Scientist: The surface this binder covers lies on a bacterial multiubiquitin domain-containing protein, and is made of strands, neighboring loops and a bit of helix.

The target sequence is: MAKDEYIIAVNATEYTLENETVTYEQVVKLAYPDAEIGGNNTFAVTFEHAKEPKQGTLAEGGSVQVKKRNTEFDVVPANRA

The starting design, a 66-residue minibinder, is: NSFKFRAMGEEFDSLEEMLEFFEFERYELRKAIRGASPEERKFLIREYEEVAQYILATRELIALLN

Backbone model:
């Protein structure tokens, strides 16, 4: 075991990261690789089973400390007409 | 007088019941996506997004009414 690994899920797809700090931009890009952050598209991001806070909403510009396993992110488009 | 909440072709007697239903659906979809082929996953992820939207909306309604 050469380095720390953090296995998270984003919209139920697992990803392995090397840093326990996970940002809004990282999560959105994992879910929607072609997304333009800061444009007309915004995303609602929620999480569960993180370190502290254990669950909540991840706002644009924010970050979450994740556990080595089982931290779940849900990312959905926040559609504004 | 029976007041019903409707979503995705289902009827519920309360917002709490609706939330529980969609949280269970999300859990089931998480399991299905984990075991799915690439083609199945694409379809399941679209359903997952819809369910996640309903959970978010339902939680907001509960907070608003409390």
């Amino acid at each position: 075991m050469a380095k720390d690994e953090y296995i998270i899920a984003v919209n139920a797809t697992e990803y392995t990261l090397e840093n326990e700090t996970v940002t809004y931009e990282q999560v959105v890009k994992l879910a929607y690789p072609d997304a333009e952050i800061g444009g007309n598209n915004t995303f609602a991001v929620t999480f569960e089973h993180a370190k502290e806070p254990k669950q909540g909403t991840l706002a644009e510009g924010g970050s979450v400390q994740v556990k080595k396993r089982n931290t779940e992110f849900d990312v959905v488009p926040a559609n504004r007409a | 007088n029976s007041f019903k909440f409707r979503a995705m072709g289902e009827e519920f007697d309360s917002l709490e019941e609706m939330l529980e239903f969609f949280e269970f659906e999300r859990y089931e979809l998480r399991k299905a996506i984990r075991g799915a082929s690439p083609e199945e996953r694409k379809f399941l992820i679209r359903e997952y997004e819809e369910v996640a939207q309903y959970i978010l909306a339902t939680r907001e309604l509960i907070a608003l009414l409390n």

Colleague: All structures and binding effects here are model predictions, so experiments might show something different. The starting design has no reliable placement on the target. Each variant is compared with the template, meaning the best design so far.

Scientist: What does A52L do, in the binder's second helix?

Colleague: It is expected to enhance affinity greatly, and it becomes the template. With Ala52 there is no convincing complex, whereas Leu52 rests against the target's Asp74 and Val76. The larger nonpolar side chain probably reaches a surface that a methyl group cannot cover.

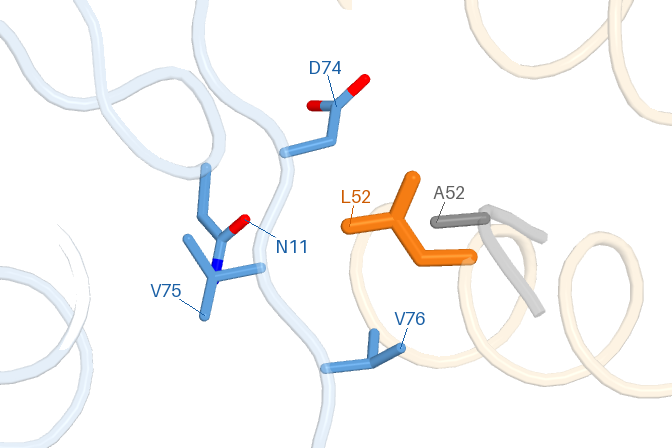
A52L is shown near the target's Asn11, Asp74, Val75 and Val76, with the old side chain gray, the new one orange and target residues blue. Throughout, dashed lines are the polar contacts of just the one model drawn; the text goes by what most predictions agree on, which may be fewer bonds.

Scientist: And L52P at the same position?

Colleague: That variant is predicted to bind worse, so leucine stays. Pro52 still meets the target's Asp74 but loses Val76, and the binder's Ile33 comes away from the target's Ala12. Proline has less reach and lacks the backbone NH that a helix uses for hydrogen bonding, so it may disturb the helix too.

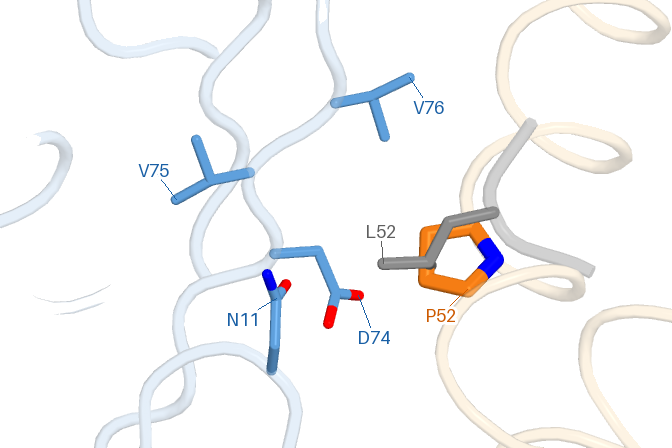
L52P is shown with the target's Asn11, Asp74, Val75 and Val76.

Scientist: How does I33E fare, in the first helix?

Colleague: The calculation strongly disfavors it, and it is dropped. Ile33 lies against the target's Ala12, while with Glu33 the binder has no dependable position. Alanine offers a carboxylate nothing to pair with, so the likely cost is putting a charge into a nonpolar contact.

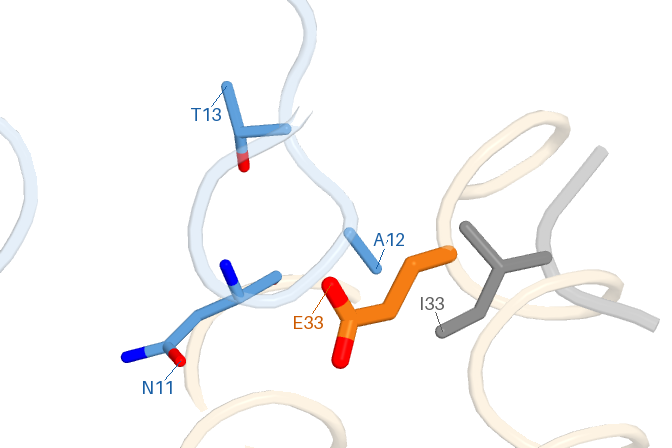
I33E is shown with the target's Asn11, Ala12 and Thr13.

Scientist: What about L56A, in the second helix?

Colleague: It is computed to be unfavorable, and the template keeps Leu56. Leucine covers the target's Ala44 and Val76, but alanine only grazes Val76. Shortening the side chain presumably leaves this small hydrophobic patch uncovered.

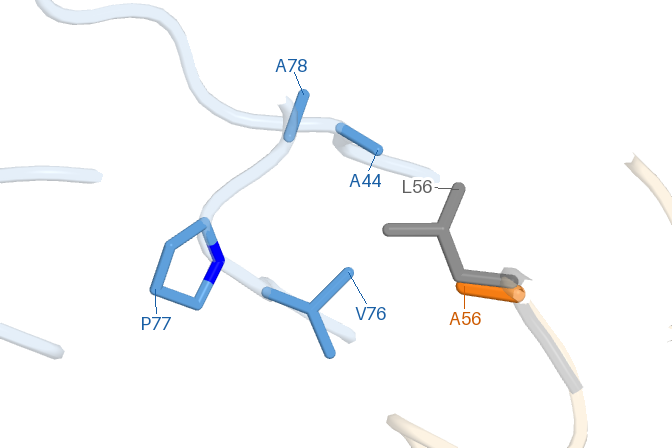
L56A is shown with the target's Ala44, Val76, Pro77 and Ala78.

Scientist: What happens with Y48N, on that same helix?

Colleague: A large reduction in affinity is expected, so Tyr48 remains. The tyrosine lies against the target's Asn11, Ala12 and Asp74, and also hydrogen bonds to Asp74. With asparagine, the placement becomes uncertain. An amide can form hydrogen bonds, but it probably cannot replace the ring's reach and broad surface.

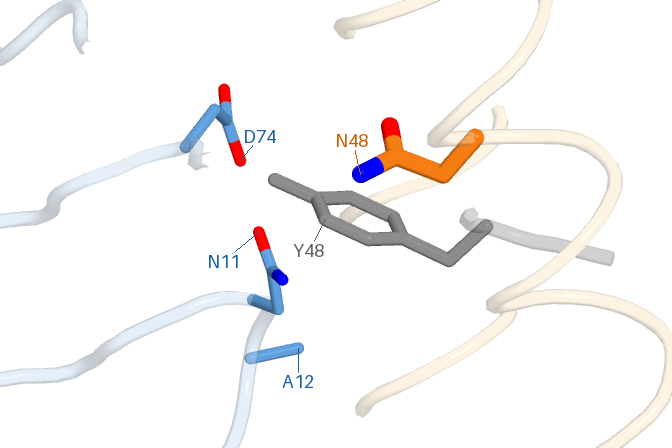
Y48N is shown with the target's Asn11, Ala12 and Asp74.

Scientist: And E49Y, next door?

Colleague: This one is predicted to bind better, and it joins A52L in the template. Glu49 only brushes the target's Asn11 and Val76. Tyr49 settles against Asn11 and Tyr32 and hydrogen bonds to the backbone of Ala31. Meanwhile, the binder's Leu52 trades its Val76 contact for Asn11. Tyrosine seems suited here because it offers both a ring for packing and a hydroxyl for a polar partner.

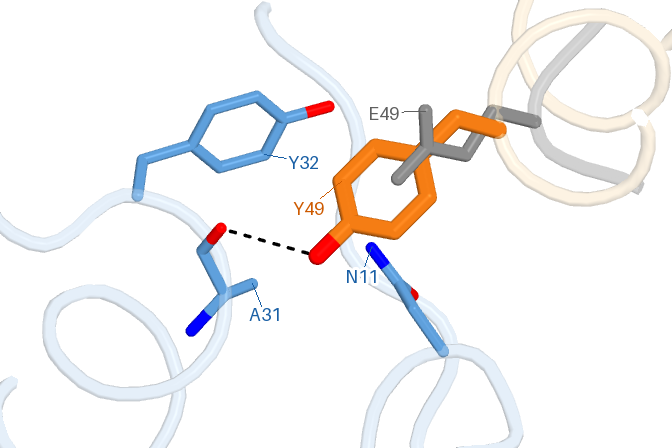
E49Y is shown with the target's Asn11, Ala31 and Tyr32.

Scientist: What does R26M do, in the first helix?

Colleague: It is computed to be highly unfavorable and is not kept. The binder's Arg26 forms salt bridges with the target's Glu48 and Asp74, and the methionine variant finds no credible binding arrangement. Methionine is long but neutral, which suggests that length alone cannot satisfy this acidic pair.

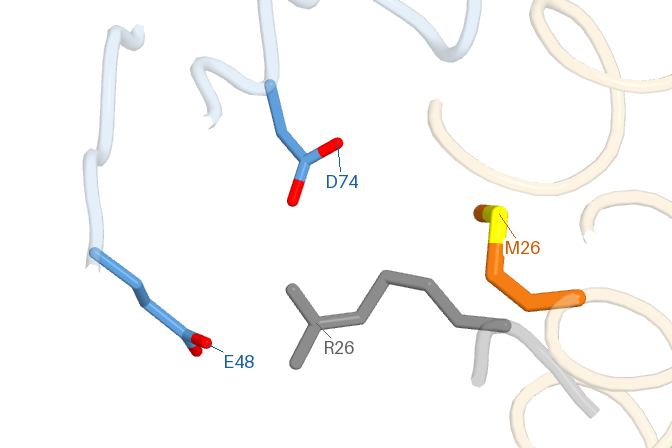
R26M is shown with the target's Glu48 and Asp74.

Scientist: How about R26K?

Colleague: The calculation favors it, so the template now carries A52L/E49Y/R26K. Lys26 makes salt bridges to the same target residues as arginine, Glu48 and Asp74. Keeping the positive charge plausibly preserves the pairing, but the contacts do not explain why lysine comes out ahead.

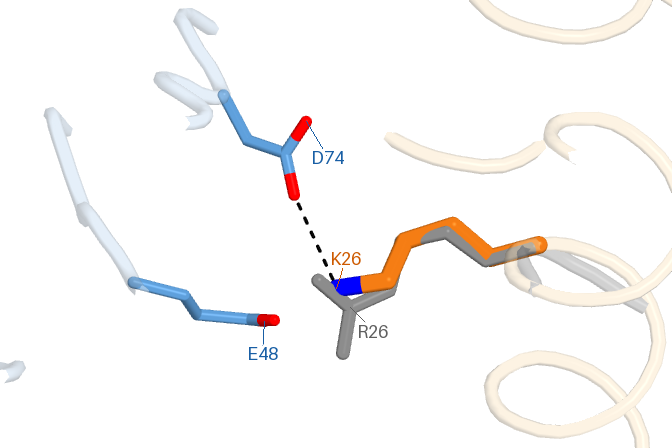
R26K is shown with the target's Glu48 and Asp74.

Scientist: What comes of L56F?

Colleague: Predicted affinity is essentially unchanged, and leucine stays. In this template, Leu56 contacts the target's Ala44, Val76 and Ala78. Phenylalanine keeps the first two, gives up Ala78 and adds Thr46 and Asp74. Taken with the alanine result, this suggests that the patch needs a sizable hydrophobic group but accepts more than one shape.

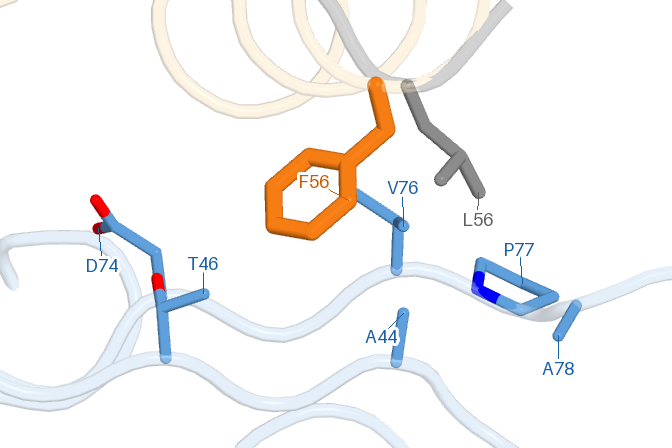
L56F is shown with the target's Ala44, Thr46, Asp74, Val76, Pro77 and Ala78.

Scientist: And G35A, in the first helix?

Colleague: The calculation is about neutral on it, and Gly35 is retained. Neither glycine nor alanine makes lasting contact with the target. Alanine generally suits a helix better, but any such benefit does not show up in predicted binding.

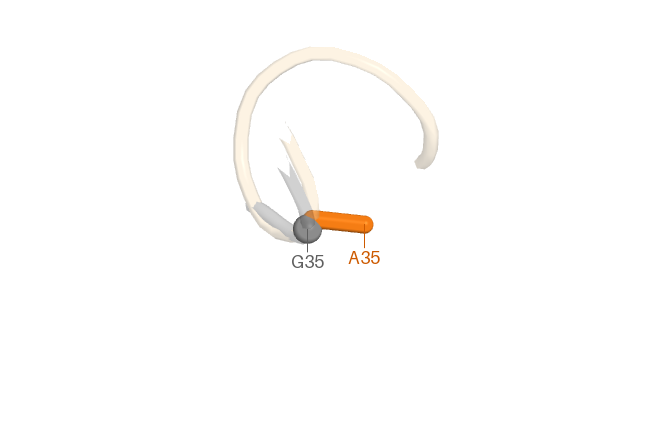
G35A is shown, with no target residue close enough to be drawn.

Scientist: What about T58S, in the second helix?

Colleague: It is predicted to bind about as well as the template, which keeps Thr58. Neither residue consistently engages the target, so removing a methyl group here probably leaves the interface alone.

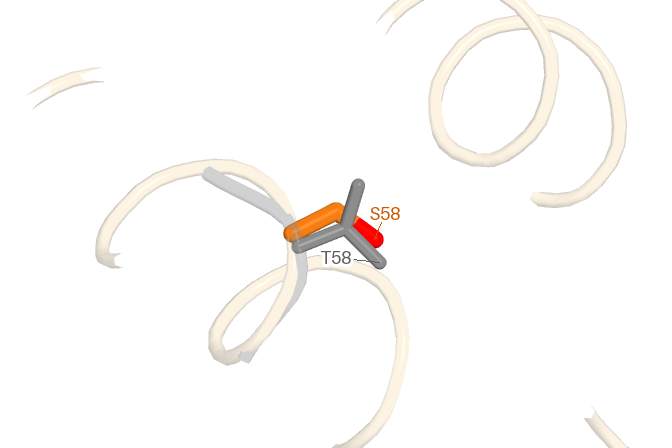
T58S is shown, with no target residue near enough to appear.

Scientist: How does Y48D compare with the template?

Colleague: It is expected to reduce affinity, and it is set aside. The binder adopts a different pose. In place of tyrosine's packing and hydrogen bond, Asp48 puts a negative charge near the target's Asp74. Repulsion may contribute, but neutral asparagine is also disfavored here, so losing the tyrosine's interactions is the likelier common cause.

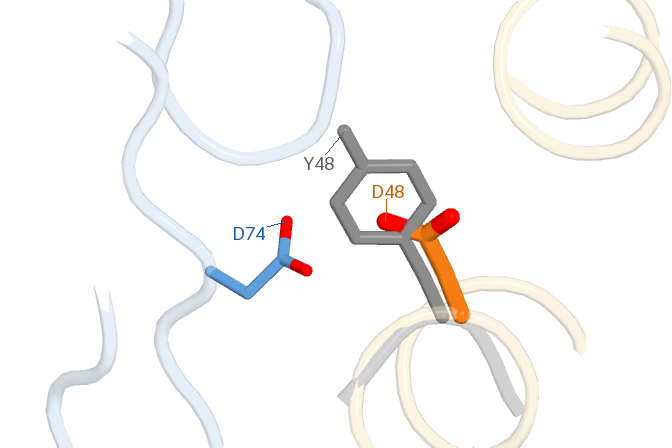
Y48D is shown with the target's Asp74, with the old binder laid onto the new pose.

Scientist: What is the effect of Q53T, in the second helix?

Colleague: No appreciable change in affinity is computed, so Gln53 stays. Glutamine leans on the target's Val76, while the shorter threonine hardly reaches it. That contact apparently contributes little, perhaps because the binder's Leu56 also covers Val76.

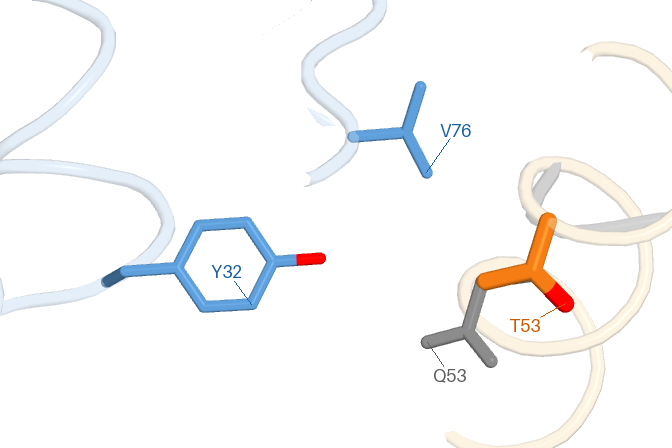
Q53T is shown with the target's Tyr32 and Val76.

Scientist: And L52E?

Colleague: It is predicted to bind much worse, and Leu52 is kept. Leucine here sits against the target's Asn11 and Asp74, whereas glutamate leaves the complex poorly defined. A carboxylate would be costly to bury, especially beside Asp74. Together with alanine and proline, this points to a need for a substantial nonpolar side chain that fits a helix.

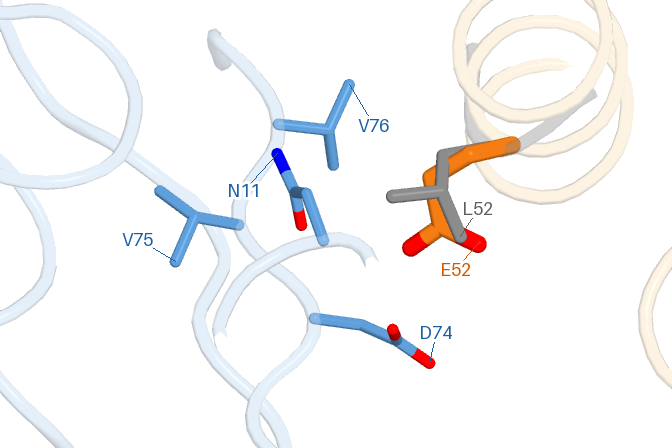
L52E is shown with the target's Asn11, Asp74, Val75 and Val76, with the variant laid onto the earlier design's pose.

Scientist: What does K26A do?

Colleague: That substitution is heavily disfavored by the calculation, so lysine remains. Lys26 bridges the target's Glu48 and Asp74, and with alanine no trustworthy placement emerges. Short alanine and long methionine both fare badly, while arginine and lysine both support a complex. Positive charge therefore looks like the deciding property.

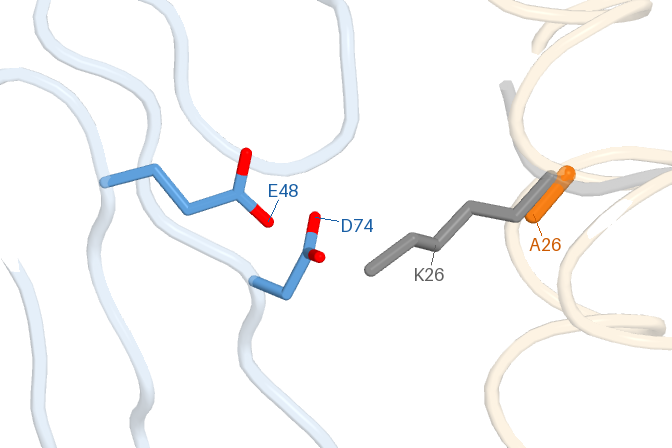
K26A is shown with the target's Glu48 and Asp74, with the variant laid onto the earlier design's pose.

Scientist: What about I45N, in the second helix?

Colleague: Affinity is expected to fall sharply, and Ile45 stays. Isoleucine only skims the target's Asn11, Ala12 and Thr13, and asparagine still skims Asn11 and Thr13. That small difference hardly explains the result, but other binder contacts change too. Tyr49 loses Asn11 and its hydrogen bond to the Ala31 backbone, and picks up Pro77, while Leu52 also loses Asn11. Ile45 may help hold this helix where its neighbors can engage the target.

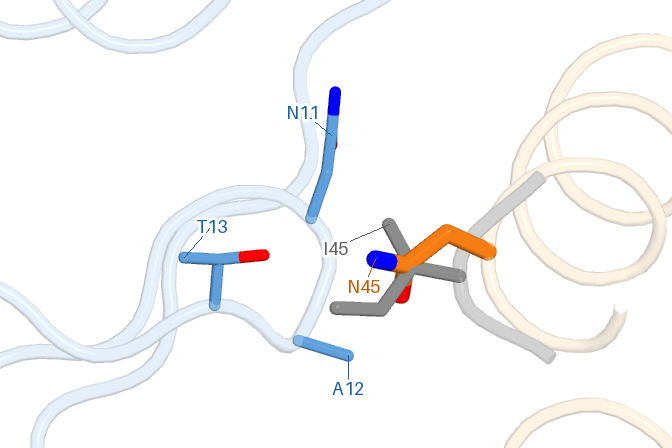
I45N is shown with the target's Asn11, Ala12 and Thr13.

Scientist: Which design is best overall?

Colleague: The one carrying A52L/E49Y/R26K. It is predicted to bind far better than the starting design, and its interface is modelled with confidence.

Its sequence is: NSFKFRAMGEEFDSLEEMLEFFEFEKYELRKAIRGASPEERKFLIREYYEVLQYILATRELIALLN

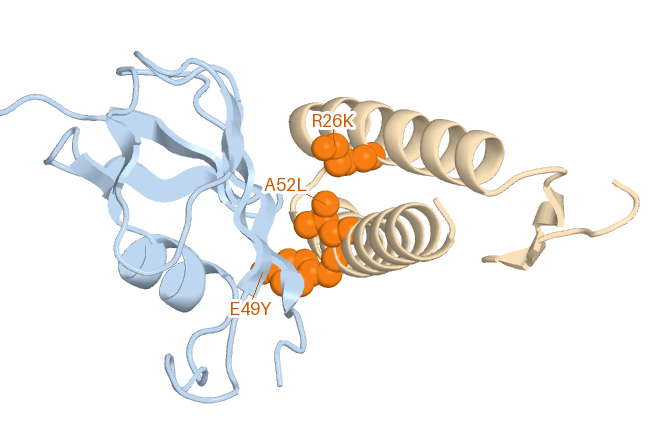
The whole final complex is shown with the target pale blue, the binder pale orange and the side chains that differ from the start as orange spheres.

Scientist: So what does this target want from a binder?

Colleague: The predictions favor positive charge from the first helix and nonpolar or aromatic packing from the second. Binder position 26 needs a basic side chain for the target's Glu48 and Asp74, with lysine preferred over arginine. Nearby, the binder's Arg30 forms salt bridges with Glu48, Glu72 and Asp74, and its Tyr27 packs against and hydrogen bonds to Glu48. The binder's Glu60 pairs with the target's Arg80. No variant tests those three binder positions, so their importance is less certain.

On the second helix, the calculation favors tyrosines at 48 and 49, each combining packing with a hydrogen bond, to the target's Asp74 and the Ala31 backbone respectively. It prefers leucine at 52, against Asn11 and Asp74, and leucine or phenylalanine at 56, over Ala44 and Val76. Isoleucine is favored at 33 and 45 despite modest direct contact, while the substitutions at 35, 53 and 58 make little difference.

The predictions argue against removing the charge at 26, placing acidic residues at 33, 48 or 52, using asparagine at 45 or 48, putting proline at 52, or shrinking 52 or 56 to alanine.